Q: The target is a TNase-like domain-containing protein from an unclassified Leptolyngbya.

Target sequence: MRLCGIDAPALGQPIGNDAREKLRSLIYAAGNQVILVPSERDQNGQLLAEVFVTAGKGTEEEKLLNYEMVQAGMARHYKEYSDRCPNGGEILAEAEQEAKAKHLGLWTKR

Starting minibinder: QLSDRTLTVIVRPRDGPPEEFVLGPDSVTDDDGNTSPAPEPIEDGAEYDYAVSIDENGRPVVYEFQ

In silico complex, binder last:
Amino acid sequence: MRLCGIDAPALGQPIGNDAREKLRSLIYAAGNQVILVPSERDQNGQLLAEVFVTAGKGTEEEKLLNYEMVQAGMARHYKEYSDRCPNGGEILAEAEQEAKAKHLGLWTKR
Amino acid sequence: QLSDRTLTVIVRPRDGPPEEFVLGPDSVTDDDGNTSPAPEPIEDGAEYDYAVSIDENGRPVVYEFQ
């Protein structure tokens, strides 16, 4: 499975561990619960999906994990296949711009 | 990392009812209480934390986060 609309760093790169820790933190805040909304498979047969987490255990408020990762600077907006899911486009592009403006994660030197 | 090594996954397909799965270290439990073996190990200095996918049967699987 791939998170639709984003490109996360590999685990062997410096920022990759930070991205994994951010992901883990978001899941812990949601009470170890995630919501998968599958879309299509890519050309390699990998499932493209959007992942939501709740704002807290037992709440109905949901956050798009794909968006949260980009907004925190832990992933880039990946335009390839971004039209395959409802939130893979402009929402993620705006989140990336916000992370760049705040010099978060990947954008720390910029 | 997961507290009790469990993760609750709710799958919302575009054209079906949502289903809930509970991922443990070596098993997956669905809404009906059916348990099946996890497709791959979760422990070990694994490069895949919290990466989840769906197999051809609609069951969540753990895979390497890219």

A: Every structure and outcome here is computed, and none has been tested experimentally.

Q: Does the p.Phe65Leu mutant retain, exceed or fall short of the starting binder's predicted binding?

A: It retains it. Neither version settles into a reliable pose, so shrinking this hydrophobic loop residue has no effect that contacts could explain. The starting binder stays as the template, the design that receives the next edit.

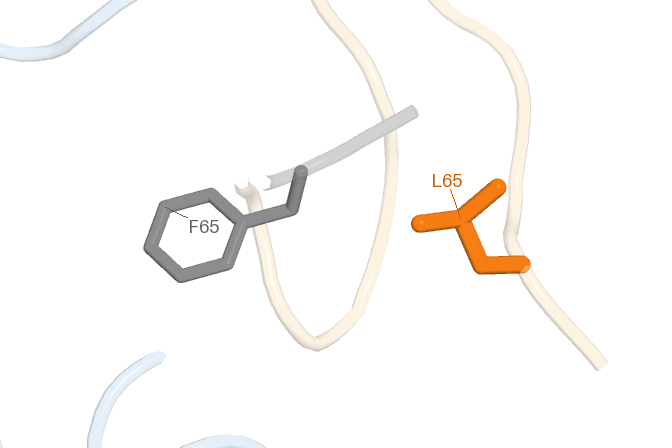
The p.Phe65Leu site, old binder overlaid on the new pose, with the old side chain gray, the new one orange and no target residue (blue in these close-ups) near enough to draw. Here and below, any dashes link polar atoms that lie close in one sampled model; some don't hold up in repeat predictions, and the text doesn't count them.

Q: Do p.Leu7Asn and p.Asp55Glu together strengthen binding?

A: No, predicted binding roughly matches the template's. Asn7, in the binder's first strand, only grazes target Asn32, and Glu55, in the fifth, only grazes target Arg41. Neither edit is kept.

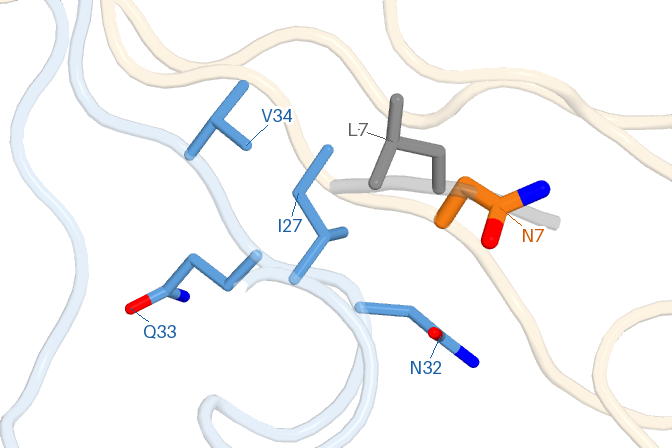
The p.Leu7Asn edit beside target Ile27, Asn32, Gln33 and Val34.

Q: Is it true that p.Leu2Phe would leave binding unaffected?

A: Yes, essentially, in the prediction. With an aromatic ring in this N-terminal loop, the binder still finds no dependable placement. The template stands.

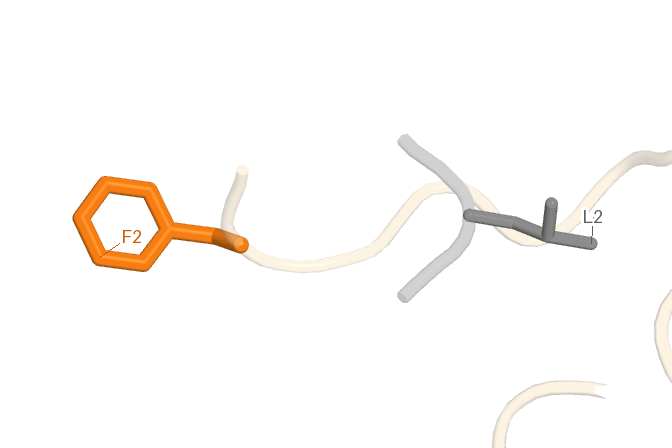
The p.Leu2Phe site, old binder overlaid on the new pose, with no target residue in range.

Q: How does p.Phe65Tyr compare with the template?

A: Predicted binding is about level. The added hydroxyl, like leucine earlier, leaves the pose uncertain, so this says little about what position 65 prefers. Phe65 stays.

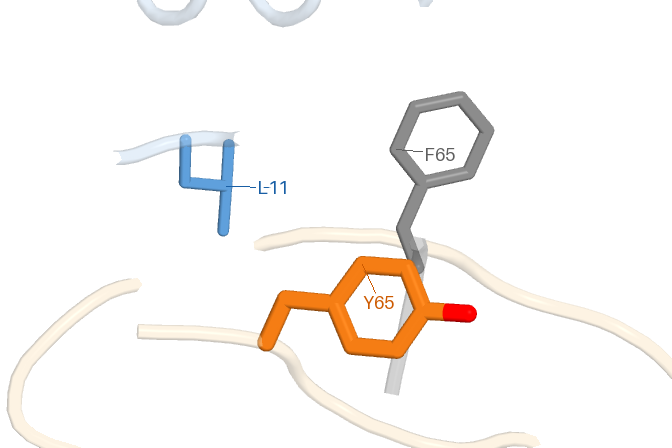
The p.Phe65Tyr edit near target Leu11, with the old binder overlaid on the new pose.

Q: Does combining p.Leu2Ala with p.Ile10Ala bring stronger binding?

A: No, it is expected to stay much the same. Trimming hydrophobic side chains from the N-terminal loop and first strand leaves the binder without a settled pose, as before. Both edits are dropped.

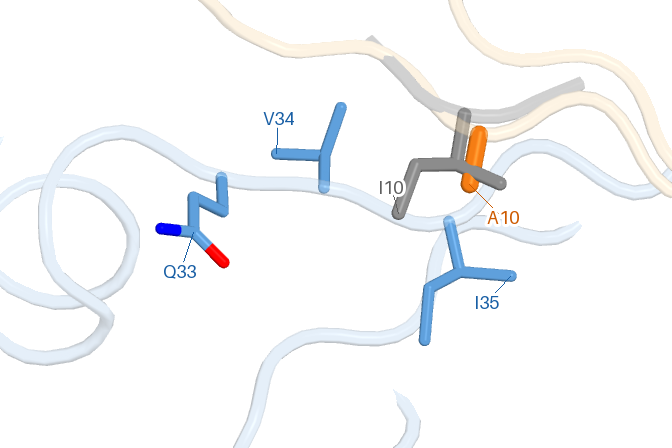
The p.Ile10Ala edit beside target Gln33, Val34 and Ile35.

Q: Would p.Thr6Pro with p.Ala51Val leave binding unchanged?

A: No, predicted binding rises. Where the template has no reliable pose, this mutant rests Val51, in its fifth strand, against target Met1, while Pro6 in the loop brushes target Asn32. Valine suits a strand and offers more hydrophobic surface, and proline may stiffen the loop, but their contributions cannot be separated. This mutant becomes the template.

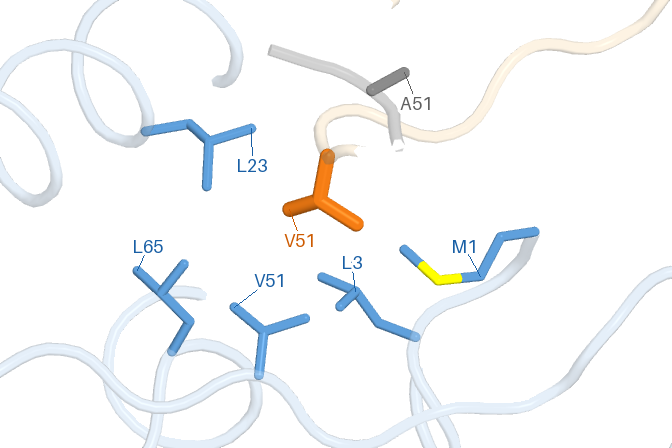
The p.Ala51Val edit among target Met1, Leu3, Leu23, Val51 and Leu65.

Q: Does p.Glu19Arg retain, exceed or fall short of the template's binding?

A: It exceeds it by a wide predicted margin. Position 19, in the second strand, makes no lasting target contact as either residue, but the pose shifts. Binder Tyr63 now hydrogen-bonds to target Arg41 and lies against Leu47, and binder Glu64 pairs its backbone with target Met1. Binder Ser53 and Ile54 give up their contacts with Met1 and Leu47, respectively. The charge reversal presumably acts indirectly, in a way the contacts don't reveal. Arg19 is carried forward.

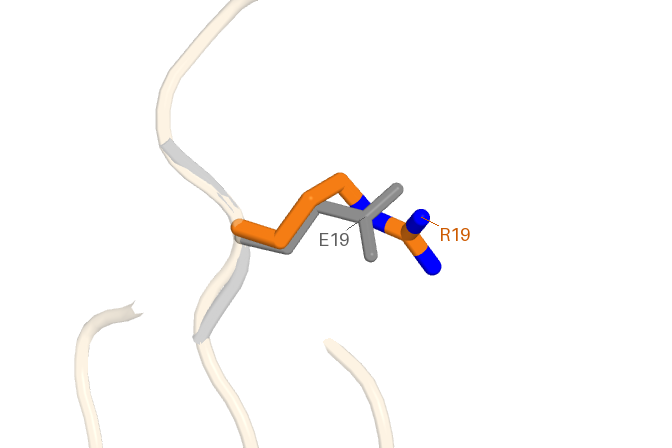
The p.Glu19Arg site, with no target residue close enough to draw.

Q: Do p.Arg5Ser and p.Arg12Ile strengthen binding?

A: No, predicted binding weakens. Binder position 5 trades packing on target Tyr28 for a hydrogen bond to Asn32. In the first strand, Ile12 keeps the backbone bond to target Leu36 and contact with Ile35, but loses Val37 and arginine's salt bridge to Glu62. Binder Gln66 also stops packing against target Met1 and Arg2. The lost charge pair is a plausible cause, though neither edit is tested alone. Both arginines stay.

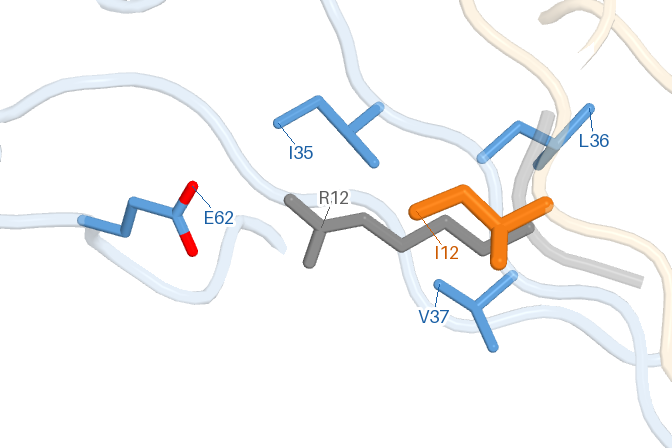
The p.Arg12Ile edit with target Ile35, Leu36, Val37 and Glu62.

Q: Is binding indifferent to p.Tyr48Arg?

A: No, it is predicted to rise. The binder's loop tyrosine only skims target Arg24, and the arginine has no consistent partner, so direct contacts don't account for the gain. Arg48 joins the template.

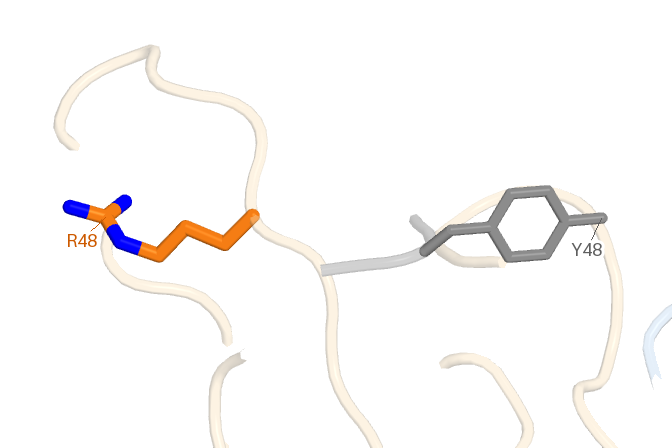
The p.Tyr48Arg site, old binder overlaid on the new pose, with no target residue in range.

Q: Where does p.Gln66Tyr stand against the template?

A: It falls short in predicted binding. The binder's C-terminal residue keeps its backbone bond to target Met1 and its contact with Arg2, but no longer packs against Met1. A rigid ring may fit there less well than flexible glutamine, which is retained.

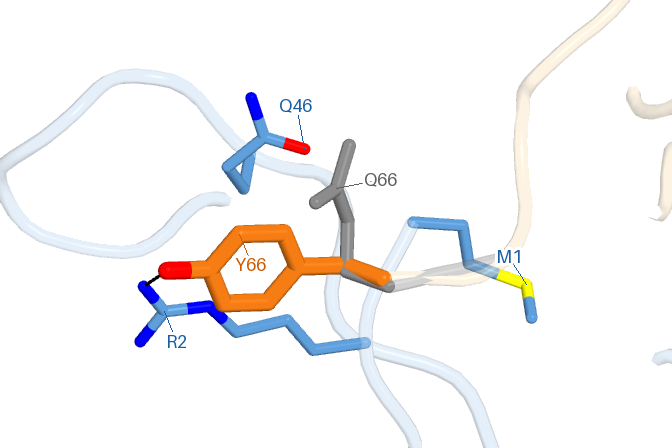
The p.Gln66Tyr edit near target Met1, Arg2 and Gln46.

Q: Does p.Leu7Glu bring stronger binding?

A: No, predicted binding weakens sharply. Binder Leu7 lies against target Asn32 and Val34. Glutamate keeps Asn32 and adds a backbone bond to it, but loses Val34, while binder Gln66 loses its backbone bond to target Met1 and contact with Arg2. A charge probably suits this hydrophobic spot poorly. Asparagine's apparent harmlessness earlier is no counterexample, since that template had no settled interface to lose. Leu7 stays.

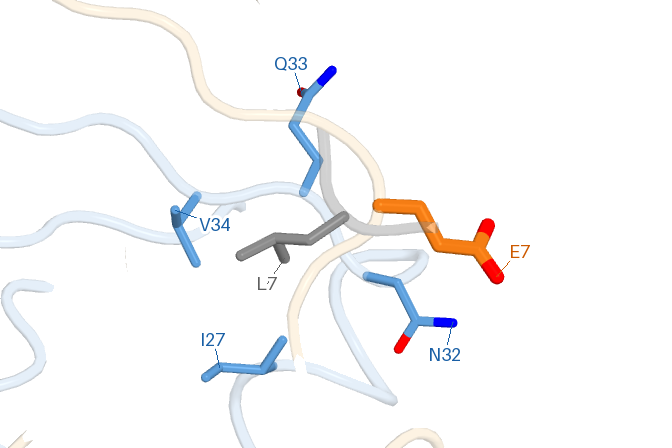
The p.Leu7Glu edit beside target Ile27, Asn32, Gln33 and Val34.

Q: Would p.Arg5Pro leave binding unaffected?

A: Yes, the prediction is essentially unchanged. The binder loop loses its packing on target Tyr28 and just brushes Asn32, while binder Glu47 gains contact with target Arg20. The Tyr28 contact appears dispensable, which points toward position 12 in the earlier double mutant. The template is unchanged.

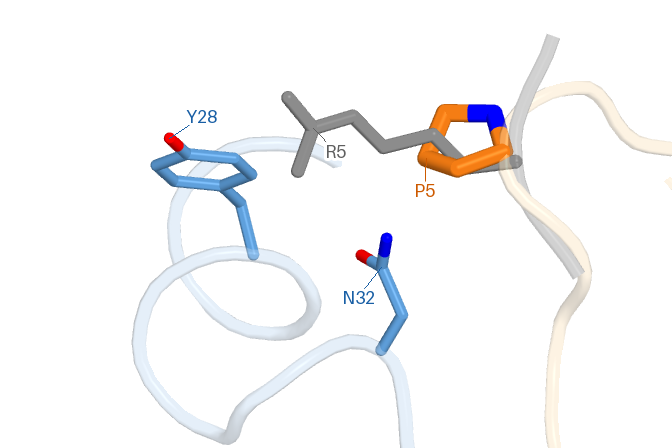
The p.Arg5Pro edit with target Tyr28 and Asn32.

Q: Does p.Glu64Leu retain, exceed or fall short of the template's binding?

A: It falls far short in the prediction. Glu64, in the binder's sixth strand, pairs its backbone with target Met1, whereas Leu64 has no stable contact. The pose shifts: binder Val9 gains target Leu36, but binder Leu7, Val51 and Tyr63 lose target Val34, Leu36 and Met1, respectively. Leucine could make the same backbone bond, so glutamate's side chain may help position the strand. Glu64 stays.

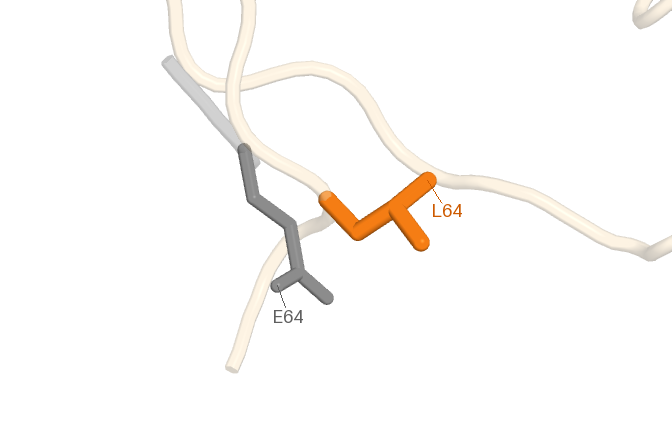
The p.Glu64Leu site, old binder overlaid on the new pose, with no target residue in range.

Q: Do p.Arg5Tyr and p.Phe65Met improve binding?

A: No, predicted binding is about the same. Binder Met65 covers target Met1, Leu3 and Leu23 just as phenylalanine does, suggesting that this patch accepts either large hydrophobic side chain. Tyr5 loses target Tyr28 and finds no regular partner. Binder Gln1 gains a backbone hydrogen bond to target Arg24, and binder Leu7 loses target Val34. Neither edit is kept.

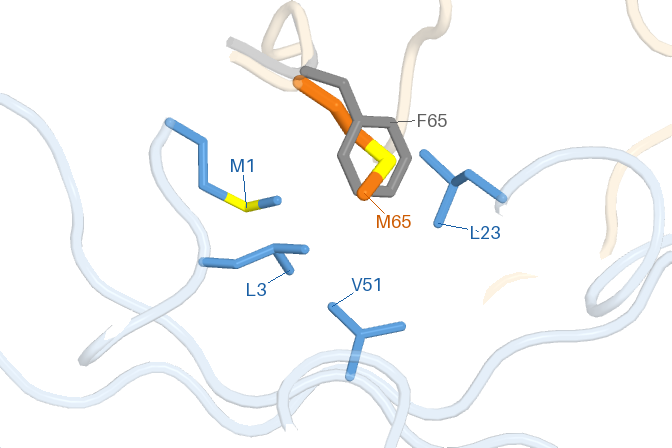
The p.Phe65Met edit among target Met1, Leu3, Leu23 and Val51.

Q: Is it true that p.Ile10Thr with p.Asp49Ile would make no difference?

A: No, predicted binding rises. Binder Thr10 loses target Gln33 but keeps Ile35 and the backbone bonds to Val34 and Leu36. In the loop, Ile49 trades aspartate's salt bridge with target Arg24 for packing against Arg20, Leu23 and Arg24. Nearby, binder Ala46 gains target Leu11, and binder Glu47 gains Arg20 and Glu21. Covering leucine and the arginines' nonpolar stems may be worth more than the charge pair, although neither edit is isolated. This mutant becomes the template.

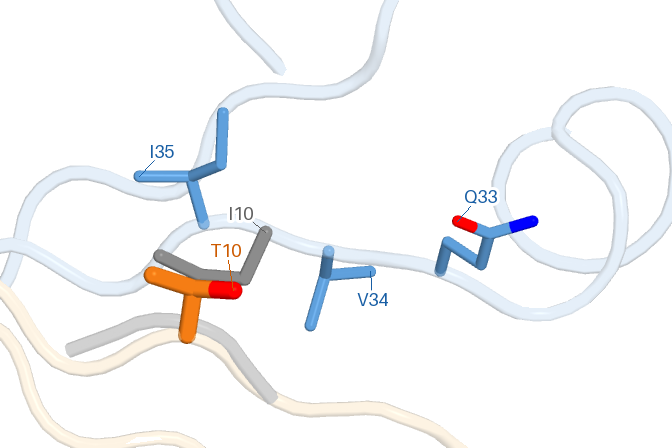
The p.Ile10Thr edit beside target Gln33, Val34 and Ile35.

Q: How does p.Pro13Arg with p.Glu47Asp compare?

A: It falls short of the template's predicted binding. Binder Pro13 skims target Pro38, while Arg13 holds no contact. Binder Glu47 forms a salt bridge with target Arg24, packs against Arg20 and Glu21, and bonds to Arg20 through its backbone; Asp47 touches only target Leu11. Binder Ala46 and Arg48 lose Leu11 and Ile49 loses Arg20, though binder Leu2 gains Arg24. Aspartate may be too short to hold this loop against the helix, but removing the proline could also matter. Both edits are dropped.

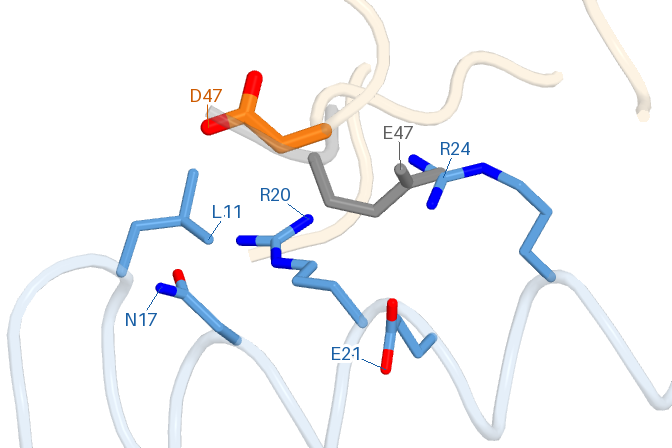
The p.Glu47Asp edit with target Leu11, Asn17, Arg20, Glu21 and Arg24.

Q: Which design comes out best overall?

A: The one carrying p.Thr6Pro, p.Ile10Thr, p.Glu19Arg, p.Tyr48Arg, p.Asp49Ile and p.Ala51Val. It has a confidently modelled interface and far better predicted binding than the start.

Final sequence: QLSDRPLTVTVRPRDGPPREFVLGPDSVTDDDGNTSPAPEPIEDGAERIYVVSIDENGRPVVYEFQ

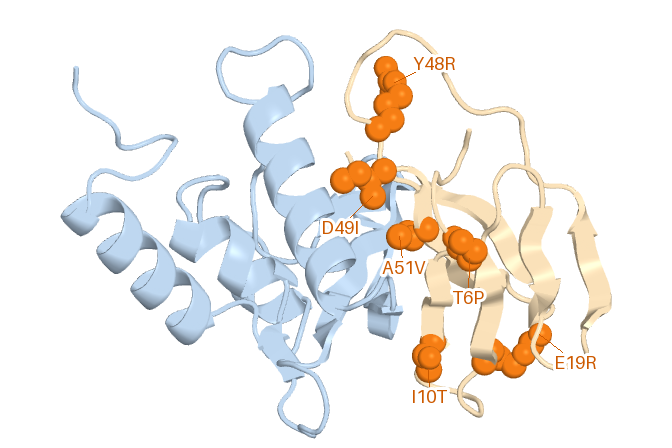
The whole final complex, with the target pale blue, the binder pale orange and side chains that differ from the start as orange spheres.

Q: What does this target want from a binder?

A: The predictions favor a binder strand that pairs its backbone with target Asn32, Val34 and Leu36 through positions 8, 10 and 12. Along it, they favor hydrophobic Leu7 against target Val34 and positively charged Arg12 reaching target Glu62.

Around target Met1, they favor hydrophobic Val51 and a large nonpolar residue at binder position 65, phenylalanine or methionine, that also covers target Leu3 and Leu23. Binder Tyr63 supplies a ring for target Leu47 and a hydrogen bond to Arg41. Binder Glu64 and Gln66 bond to the backbone of Met1, and in the final model Glu64 also forms a salt bridge with target Arg20.

Against the target's helix, they favor a long acidic side chain at binder position 47 for Arg24 and a hydrophobic one at 49 for Leu23, though both inferences come from paired edits. Binder Arg19 and Arg48 are favored for reasons the contacts leave unclear, while position 5 tolerates variety.

The predictions argue against glutamate at binder position 7, leucine at 64 and tyrosine at 66, and more tentatively against removing the charge at 12 or shortening the side chain at 47.